# Substitutions in a minibinder against a RelE/ParE family toxin

The target was a type II toxin-antitoxin system RelE/ParE family toxin from Bacteroidota.

Target sequence: MAFEIVWTKRAVKGYDNIINYLESNWSDREISRFVIETNRFFESLMLHPELLRKSVRHKNLHRGPINPLTILTYRIKPRKKQIELINIRGARQKPLP

Starting binder sequence: INEAELTPETREVLIQYMRAYIRLDTFSVSSSPAAAKAQAKLREKLRRLEKEAEGYLKEGGLGSKFKEYIREIQELVESQ

Structure prediction before any mutation:
Amino acid sequence: MAFEIVWTKRAVKGYDNIINYLESNWSDREISRFVIETNRFFESLMLHPELLRKSVRHKNLHRGPINPLTILTYRIKPRKKQIELINIRGARQKPLP
Amino acid sequence: INEAELTPETREVLIQYMRAYIRLDTFSVSSSPAAAKAQAKLREKLRRLEKEAEGYLKEGGLGSKFKEYIREIQELVESQ
Repeated sequence: MAFEIVWTKRAVKGYDNIINYLESNWSDREISRFVIETNRFFESLMLHPELLRKSVRHKNLHRGPINPLTILTYRIKPRKKQIELINIRGARQKPLP
Repeated sequence: INEAELTPETREVLIQYMRAYIRLDTFSVSSSPAAAKAQAKLREKLRRLEKEAEGYLKEGGLGSKFKEYIREIQELVESQ
């Protein structure tokens, strides 16, 4: 049985920030492809929850690139069969305070 | 999408519609409150873009094709 993706408010905001940045710098076709490929990564994650490595600094968190531009942080909740998306940020963006 | 008959303004609005619709699909697999809120914002944006696209299509003499273009975009995204 596949895991369910659970979006946090922080992850939604982080993803929107990336899209807004891309809208100023990329063509419409490139942005659409980026979103589609990101959706495919989430589908893979639902089948393989440990796809990205565990964080050394933060127990119970997984973190890594989902593509060259995007860093995902998430937590696996095995009992609920959920993957909670904690943060999404650009690989070259300033860290949030 | 065959864009040969579309004005630049109409083409841009339809592309923006497609992007927003793809983003709506991103959140549709989640039942969380944050995903629901993001979906609601995107549905409002989609409604606004539909109104804009209808207006531009009517100006270009293609008003009768409005629903076809919207349906084709939705079917394209959903078939991925």

All structures and binding effects described here came from computation, not from measurement.

## R23Y and A35L

The first candidate replaced two binder residues: R23, which formed a salt bridge with target D16 and lay against I19 and V35, and A35, which touched target W7. Where R23Y and A35L were made, predicted affinity slipped.

The variant could not be placed reliably on the target. Lost charge or crowding at W7 may have been responsible, and the starting design remained the running best.

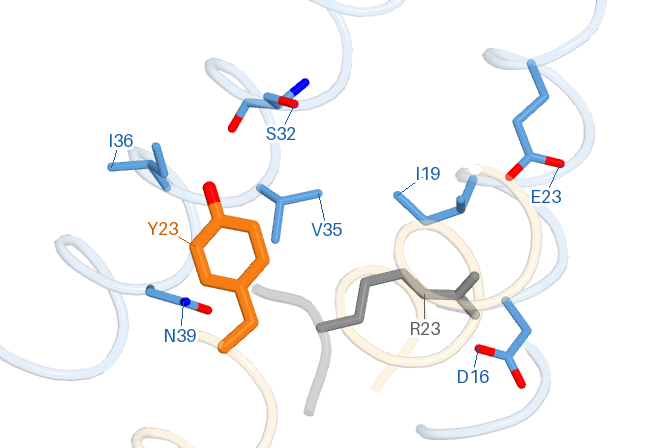
R23Y, laid onto the earlier design's pose, with the old side chain gray, the new one orange and target residues including D16, I19 and V35 blue. Each close-up shows one of several predicted models, with close polar atoms joined by dashes; the text counts only contacts that most of the models share.

## D25T and T26A

In the binder's first helix, D25 grazed target N39, while T26 hydrogen-bonded to N39 and touched target W7. In the D25T and T26A variant, the modelled interaction was greatly strengthened.

The binder shifted: T25 made a backbone hydrogen bond to target N39, A26 met target Y15, and binder M18 and I22 reached target D28, although binder I15 and R19 lost contacts. Removing a charge and trimming a side chain may have let the helix settle better, but neither substitution was tested alone. Both were carried forward.

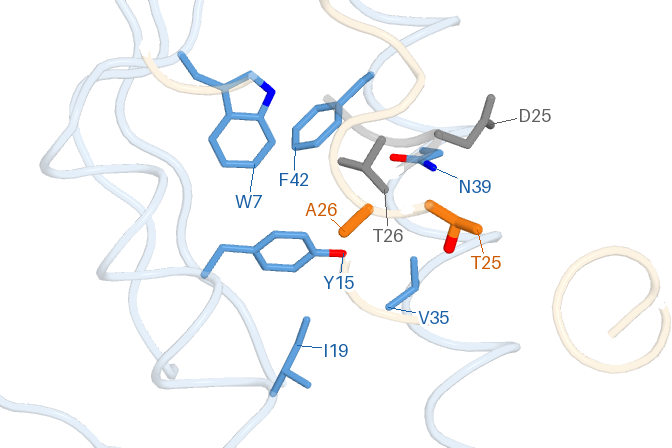
D25T and T26A beside target W7, Y15, V35 and N39.

## S32L

Binder S32, in the loop after the first helix, touched target V6 and hydrogen-bonded to the backbone of target W7. The S32L variant was predicted to be a much weaker binder than the running best.

No dependable bound arrangement emerged. Leucine has no hydroxyl, so the loop probably lost an anchor on the target's strand.

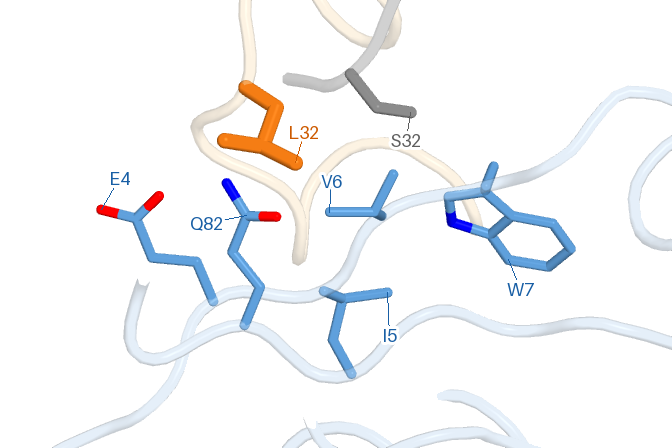
Binder S32L beside target I5, V6 and W7.

## R23V

Binder R23 now formed salt bridges with target D16 and E23, hydrogen-bonded to N20 and rested on I19. With R23V, the binder was predicted to grip the target less well.

Valine touched only target V35, and the binder moved, drawing its M18 and I22 away from target D28. A short nonpolar side chain apparently could not replace arginine's polar network.

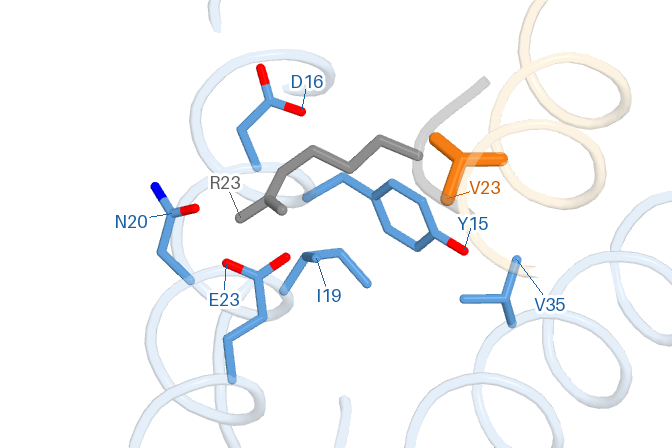
R23V among target D16, N20, E23 and V35.

## R23M and E78I

This candidate replaced the same arginine along with binder E78, which skimmed target I36 from the third helix. Where R23M and E78I were made, computed affinity fell sharply.

M23 lay against target Y15 without the salt bridges, while I78 stayed marginal. The lost charge seemed the likelier cause, though the pairing left that uncertain.

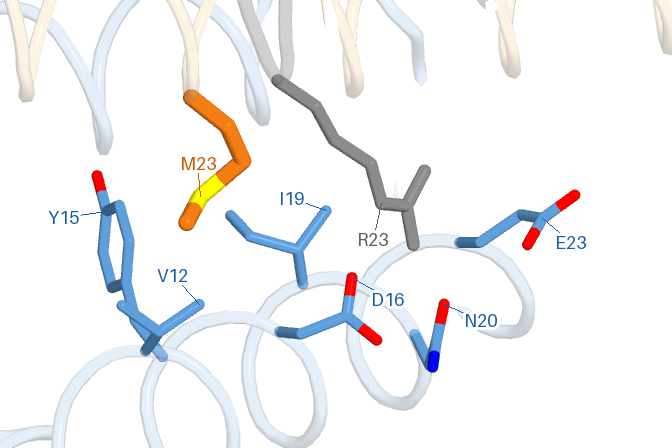
R23M near target Y15, D16 and E23.

## I15K

Binder I15, on the first helix, made only glancing contact with target D28. In the I15K variant, the predicted interaction was strengthened.

Lysine also only brushed D28. Elsewhere, binder R19 gained a hydrogen bond to the backbone of target E23, and binder A34 left target T8. A positive charge near an acidic patch may have helped even without a salt bridge. I15K joined the running best.

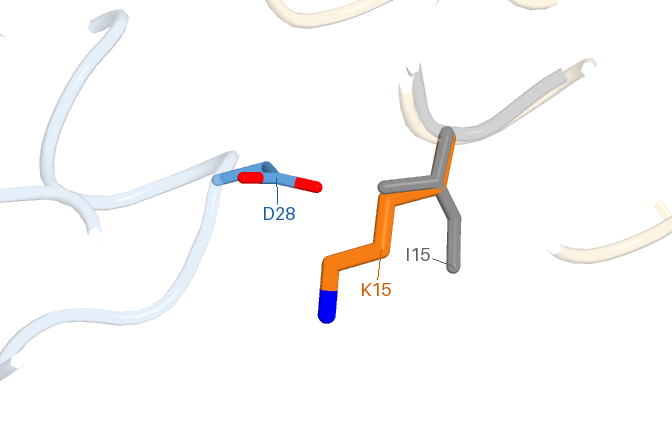
I15K near target D28.

## M18Y and E78G

Binder M18 rested against target D28, and E78 lay at the edge of target I36. The M18Y and E78G variant was computed to bind far more weakly than the running best.

Y18 still met target D28, but binder I22 lost that contact, and G78 had no consistent partner. The ring may have displaced its neighbor, or glycine may have loosened the third helix.

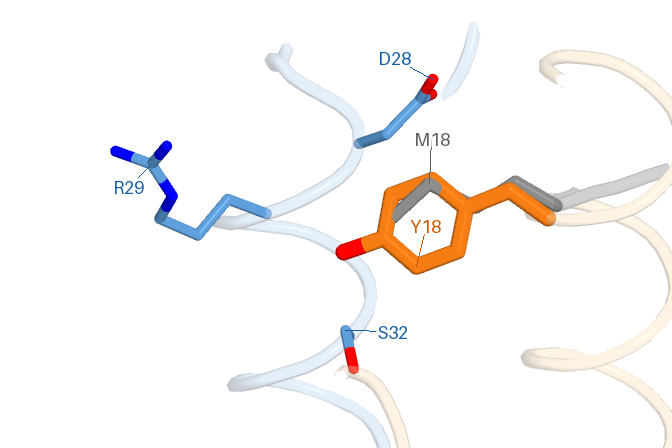
M18Y beside target D28, R29 and S32.

## E78M

Next, binder E78, with its faint contact to target I36, was changed alone. With E78M, the modelled grip stayed about the same.

Methionine made equally little contact, suggesting that this side chain contributed little to the interface. The substitution was not kept.

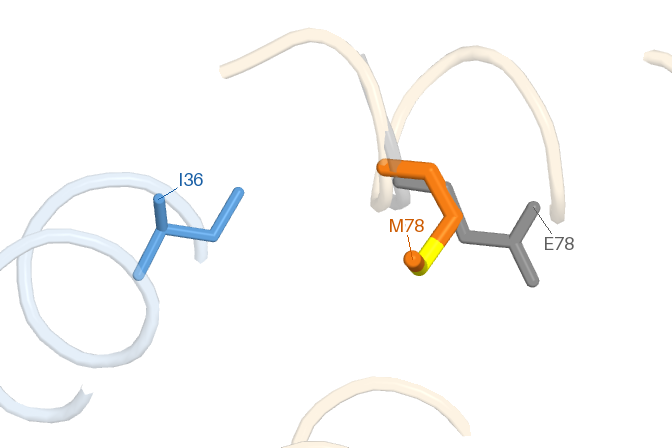
E78M near target I36.

## R19H and S28H

Binder R19 formed a salt bridge with target D28 and a hydrogen bond to the backbone of target E23; binder S28, in the loop, hydrogen-bonded to target N39. Where R19H and S28H were made, predicted affinity dropped steeply.

H19 leaned on target D28 and I31 without the salt bridge, H28 found no lasting contact, and binder I22 lost some packing. Either set of missing polar bonds could have accounted for the decline.

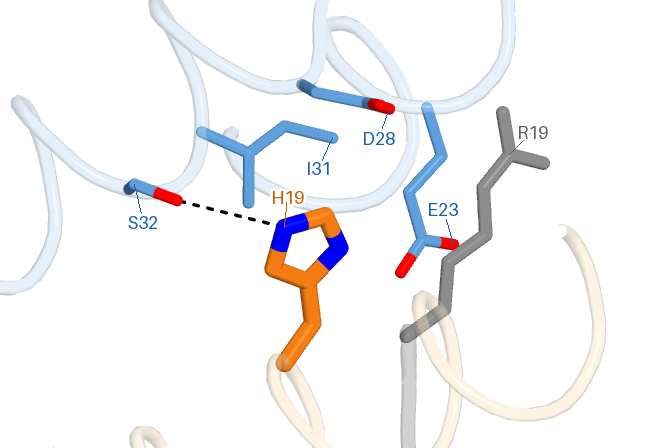
R19H beside target E23, D28 and I31.

## R19Y

Binder R19, spanning target E23 and D28, was then replaced alone. In the R19Y variant, the computed interaction was greatly weakened.

The binder's placement was too uncertain to assign contacts. Like histidine, tyrosine probably could not supply the flexible reach and steady positive charge that suited this acidic site.

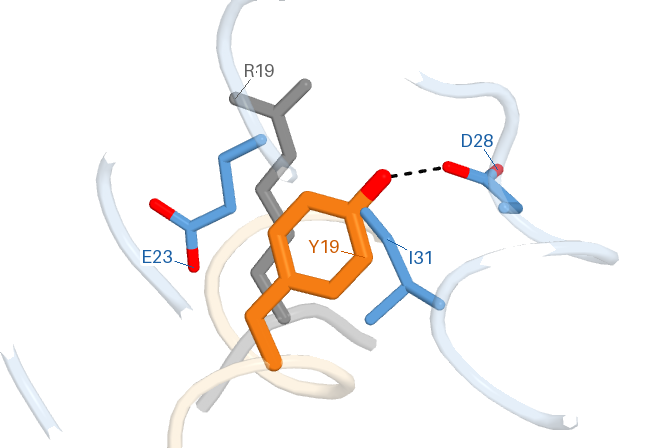
R19Y near target E23, D28 and I31.

## R23P

Binder R23 still engaged target D16, I19, N20 and E23. The R23P variant was expected to be a far weaker binder than the running best.

The prediction gave no trustworthy complex. Proline removed the charge and, lacking a backbone amide hydrogen, may also have disrupted the first helix.

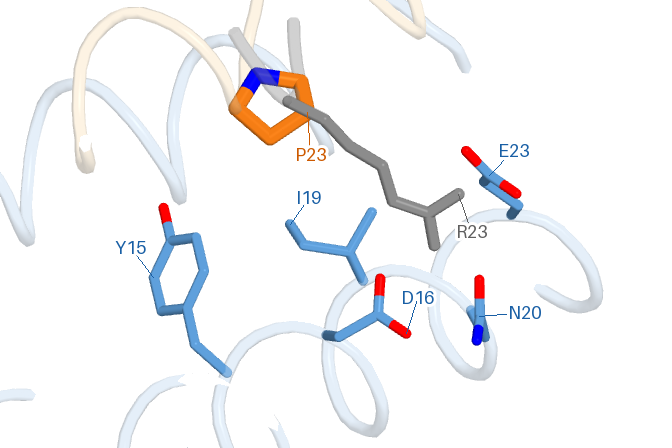
R23P beside target D16, I19, N20 and E23.

## F27Y

Binder F27, at the end of the first helix, nestled against target W7 and V12. With F27Y, the binder was predicted to hold the target about as well as before.

Tyrosine kept both contacts, and binder A34 regained target T8. The shared aromatic ring seemed to do the work, with little gain from the hydroxyl. F27 was retained.

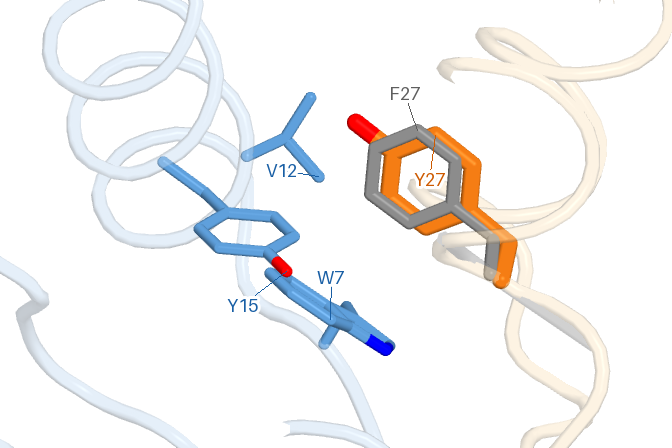
F27Y beside target W7, V12 and Y15.

## S32L and V77N

Binder S32 contacted target V6 and the W7 backbone, while binder V77, in the third helix, made a backbone hydrogen bond to the target's own S32. Where S32L and V77N were made, modelled affinity declined.

N77 hydrogen-bonded to target S32. L32 still touched V6 but lacked the bond to W7, and binder S30 and A34 lost contacts too. This again suggested that the serine helped hold the loop in place.

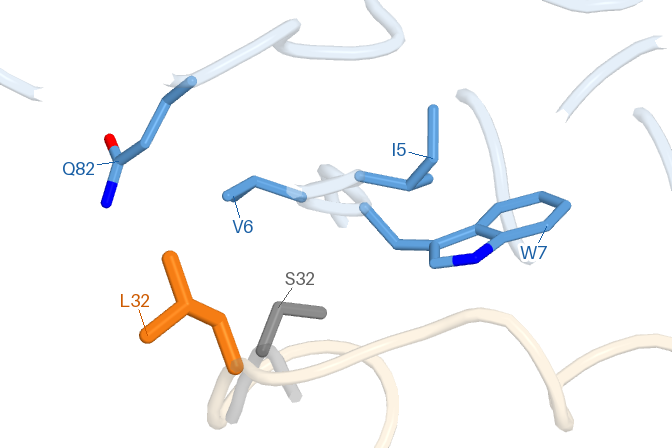
Binder S32L near target I5, V6, W7 and Q82.

## T25V

Binder T25 contacted target N39 through a backbone hydrogen bond. In the T25V variant, the interaction was predicted to be stronger.

Valine kept that bond and added packing against target V35. Binder A26 also reached V35 and F27 reached target Y15, although binder S28, V29 and V77 gave up contacts. Exchanging a hydroxyl for a methyl group probably suited this nonpolar surface. T25V was carried forward.

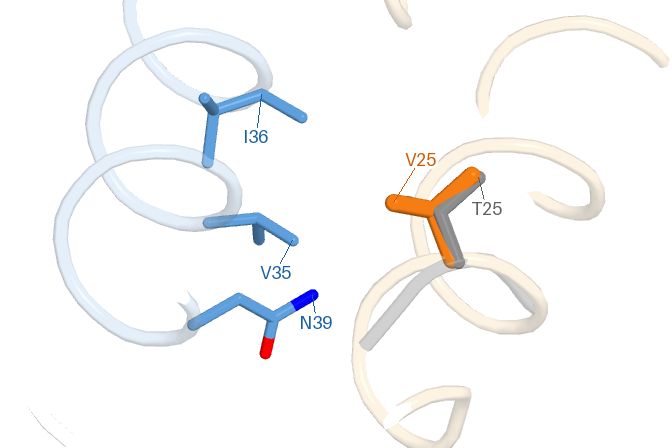
T25V beside target V35, I36 and N39.

## S30V

In the binder's loop, S30 sat against target I5 and hydrogen-bonded to its backbone. The S30V variant was modelled as a much weaker binder than the running best.

Valine touched target W7 instead. Nonpolar contact apparently did not repay the loss of a hydrogen bond to the strand.

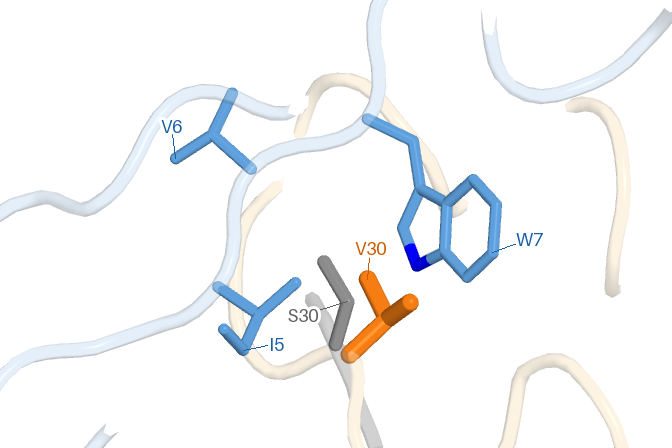
S30V beside target I5, V6 and W7.

## S30I and E78I

Binder S30, bonded to target I5, was next changed together with E78, on the fringe of target I36. With S30I and E78I, the predicted grip was worse.

I30 only grazed target I5 and M46, and I78 remained peripheral. The missing hydrogen bond was again the likely cost, but the contacts did not explain why the decline was smaller than with valine.

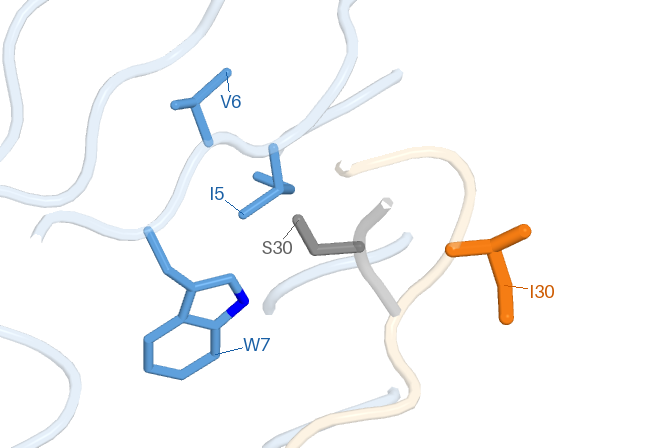
S30I near target I5, V6 and W7.

## Q80Y

Q80, the binder's C-terminal residue, lay against target R29, S32 and R33. Where Q80Y was made, computed affinity decreased.

Tyrosine hydrogen-bonded to target R29, touched R33 and I36, and made a backbone hydrogen bond to R40. These seemingly favorable contacts did not account for the result.

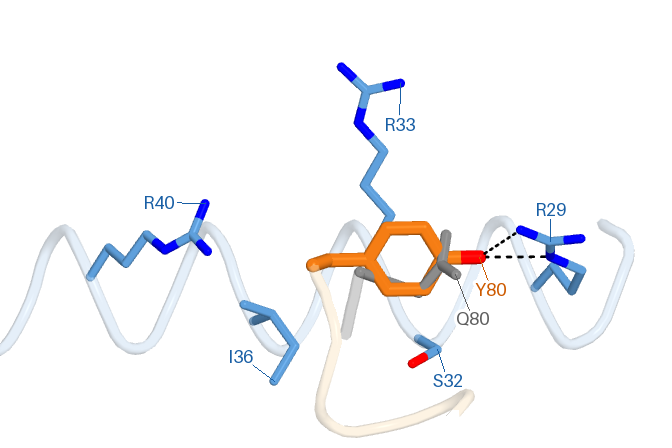
Q80Y among target R29, R33, I36 and R40.

## I22W

Binder I22, on the first helix, fitted against target D28, I31, S32 and V35. In the I22W variant, the modelled interaction was severely weakened.

Tryptophan reached target E23 and hydrogen-bonded to target S32, but both it and binder A26 lost target V35. Binder R19 also switched its salt bridge from target D28 to E23. The large ring probably disturbed a site that isoleucine already filled well.

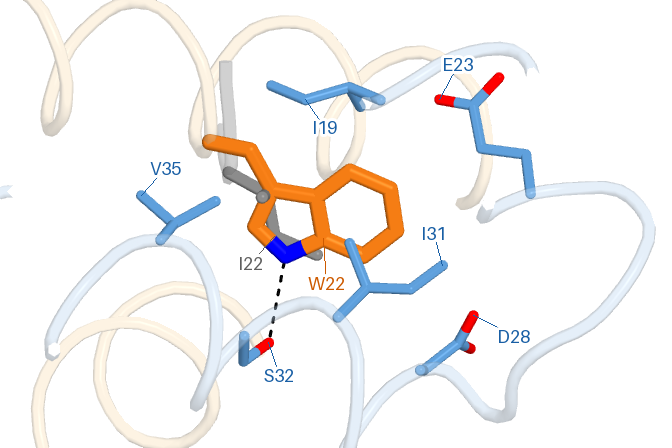
I22W among target E23, D28, I31, S32 and V35.

## The design with I15K, D25V and T26A

The best design overall carried I15K, T26A and D25V, the last by way of threonine. It was predicted to bind far better than the start, and its interface was modelled with confidence.

Final binder sequence: INEAELTPETREVLKQYMRAYIRLVAFSVSSSPAAAKAQAKLREKLRRLEKEAEGYLKEGGLGSKFKEYIREIQELVESQ

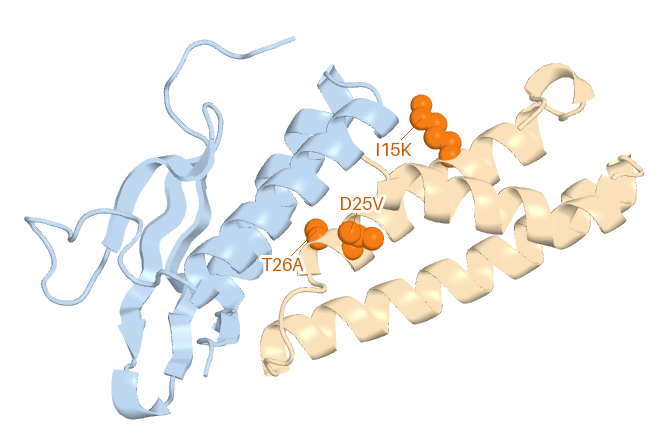
The final complex, with the target pale blue, the binder pale orange and side chains that differ from the start as orange spheres.

## What this target wants from a binder

The predictions favored a first helix with positive charge facing the target's acidic residues: arginine at binder position 19 for target D28, arginine at 23 for target D16 and E23, and lysine nearby at 15. On the same helix, they favored compact nonpolar side chains, with binder I22, V25 and A26 gathered around target V35. Binder position 27 did equally well with phenylalanine or tyrosine against target W7 and V12.

In the following loop, the models preferred serines at binder positions 30 and 32, hydrogen-bonded to the backbone of target I5 and W7. Binder position 78 offered little to gain.

By these predictions, the changes to avoid were removing either arginine, replacing those serines with nonpolar residues, and placing large rings at binder positions 22 or 80, and possibly 18. New contacts alone were a poor guide, since several variants gained them and were still predicted to bind more weakly.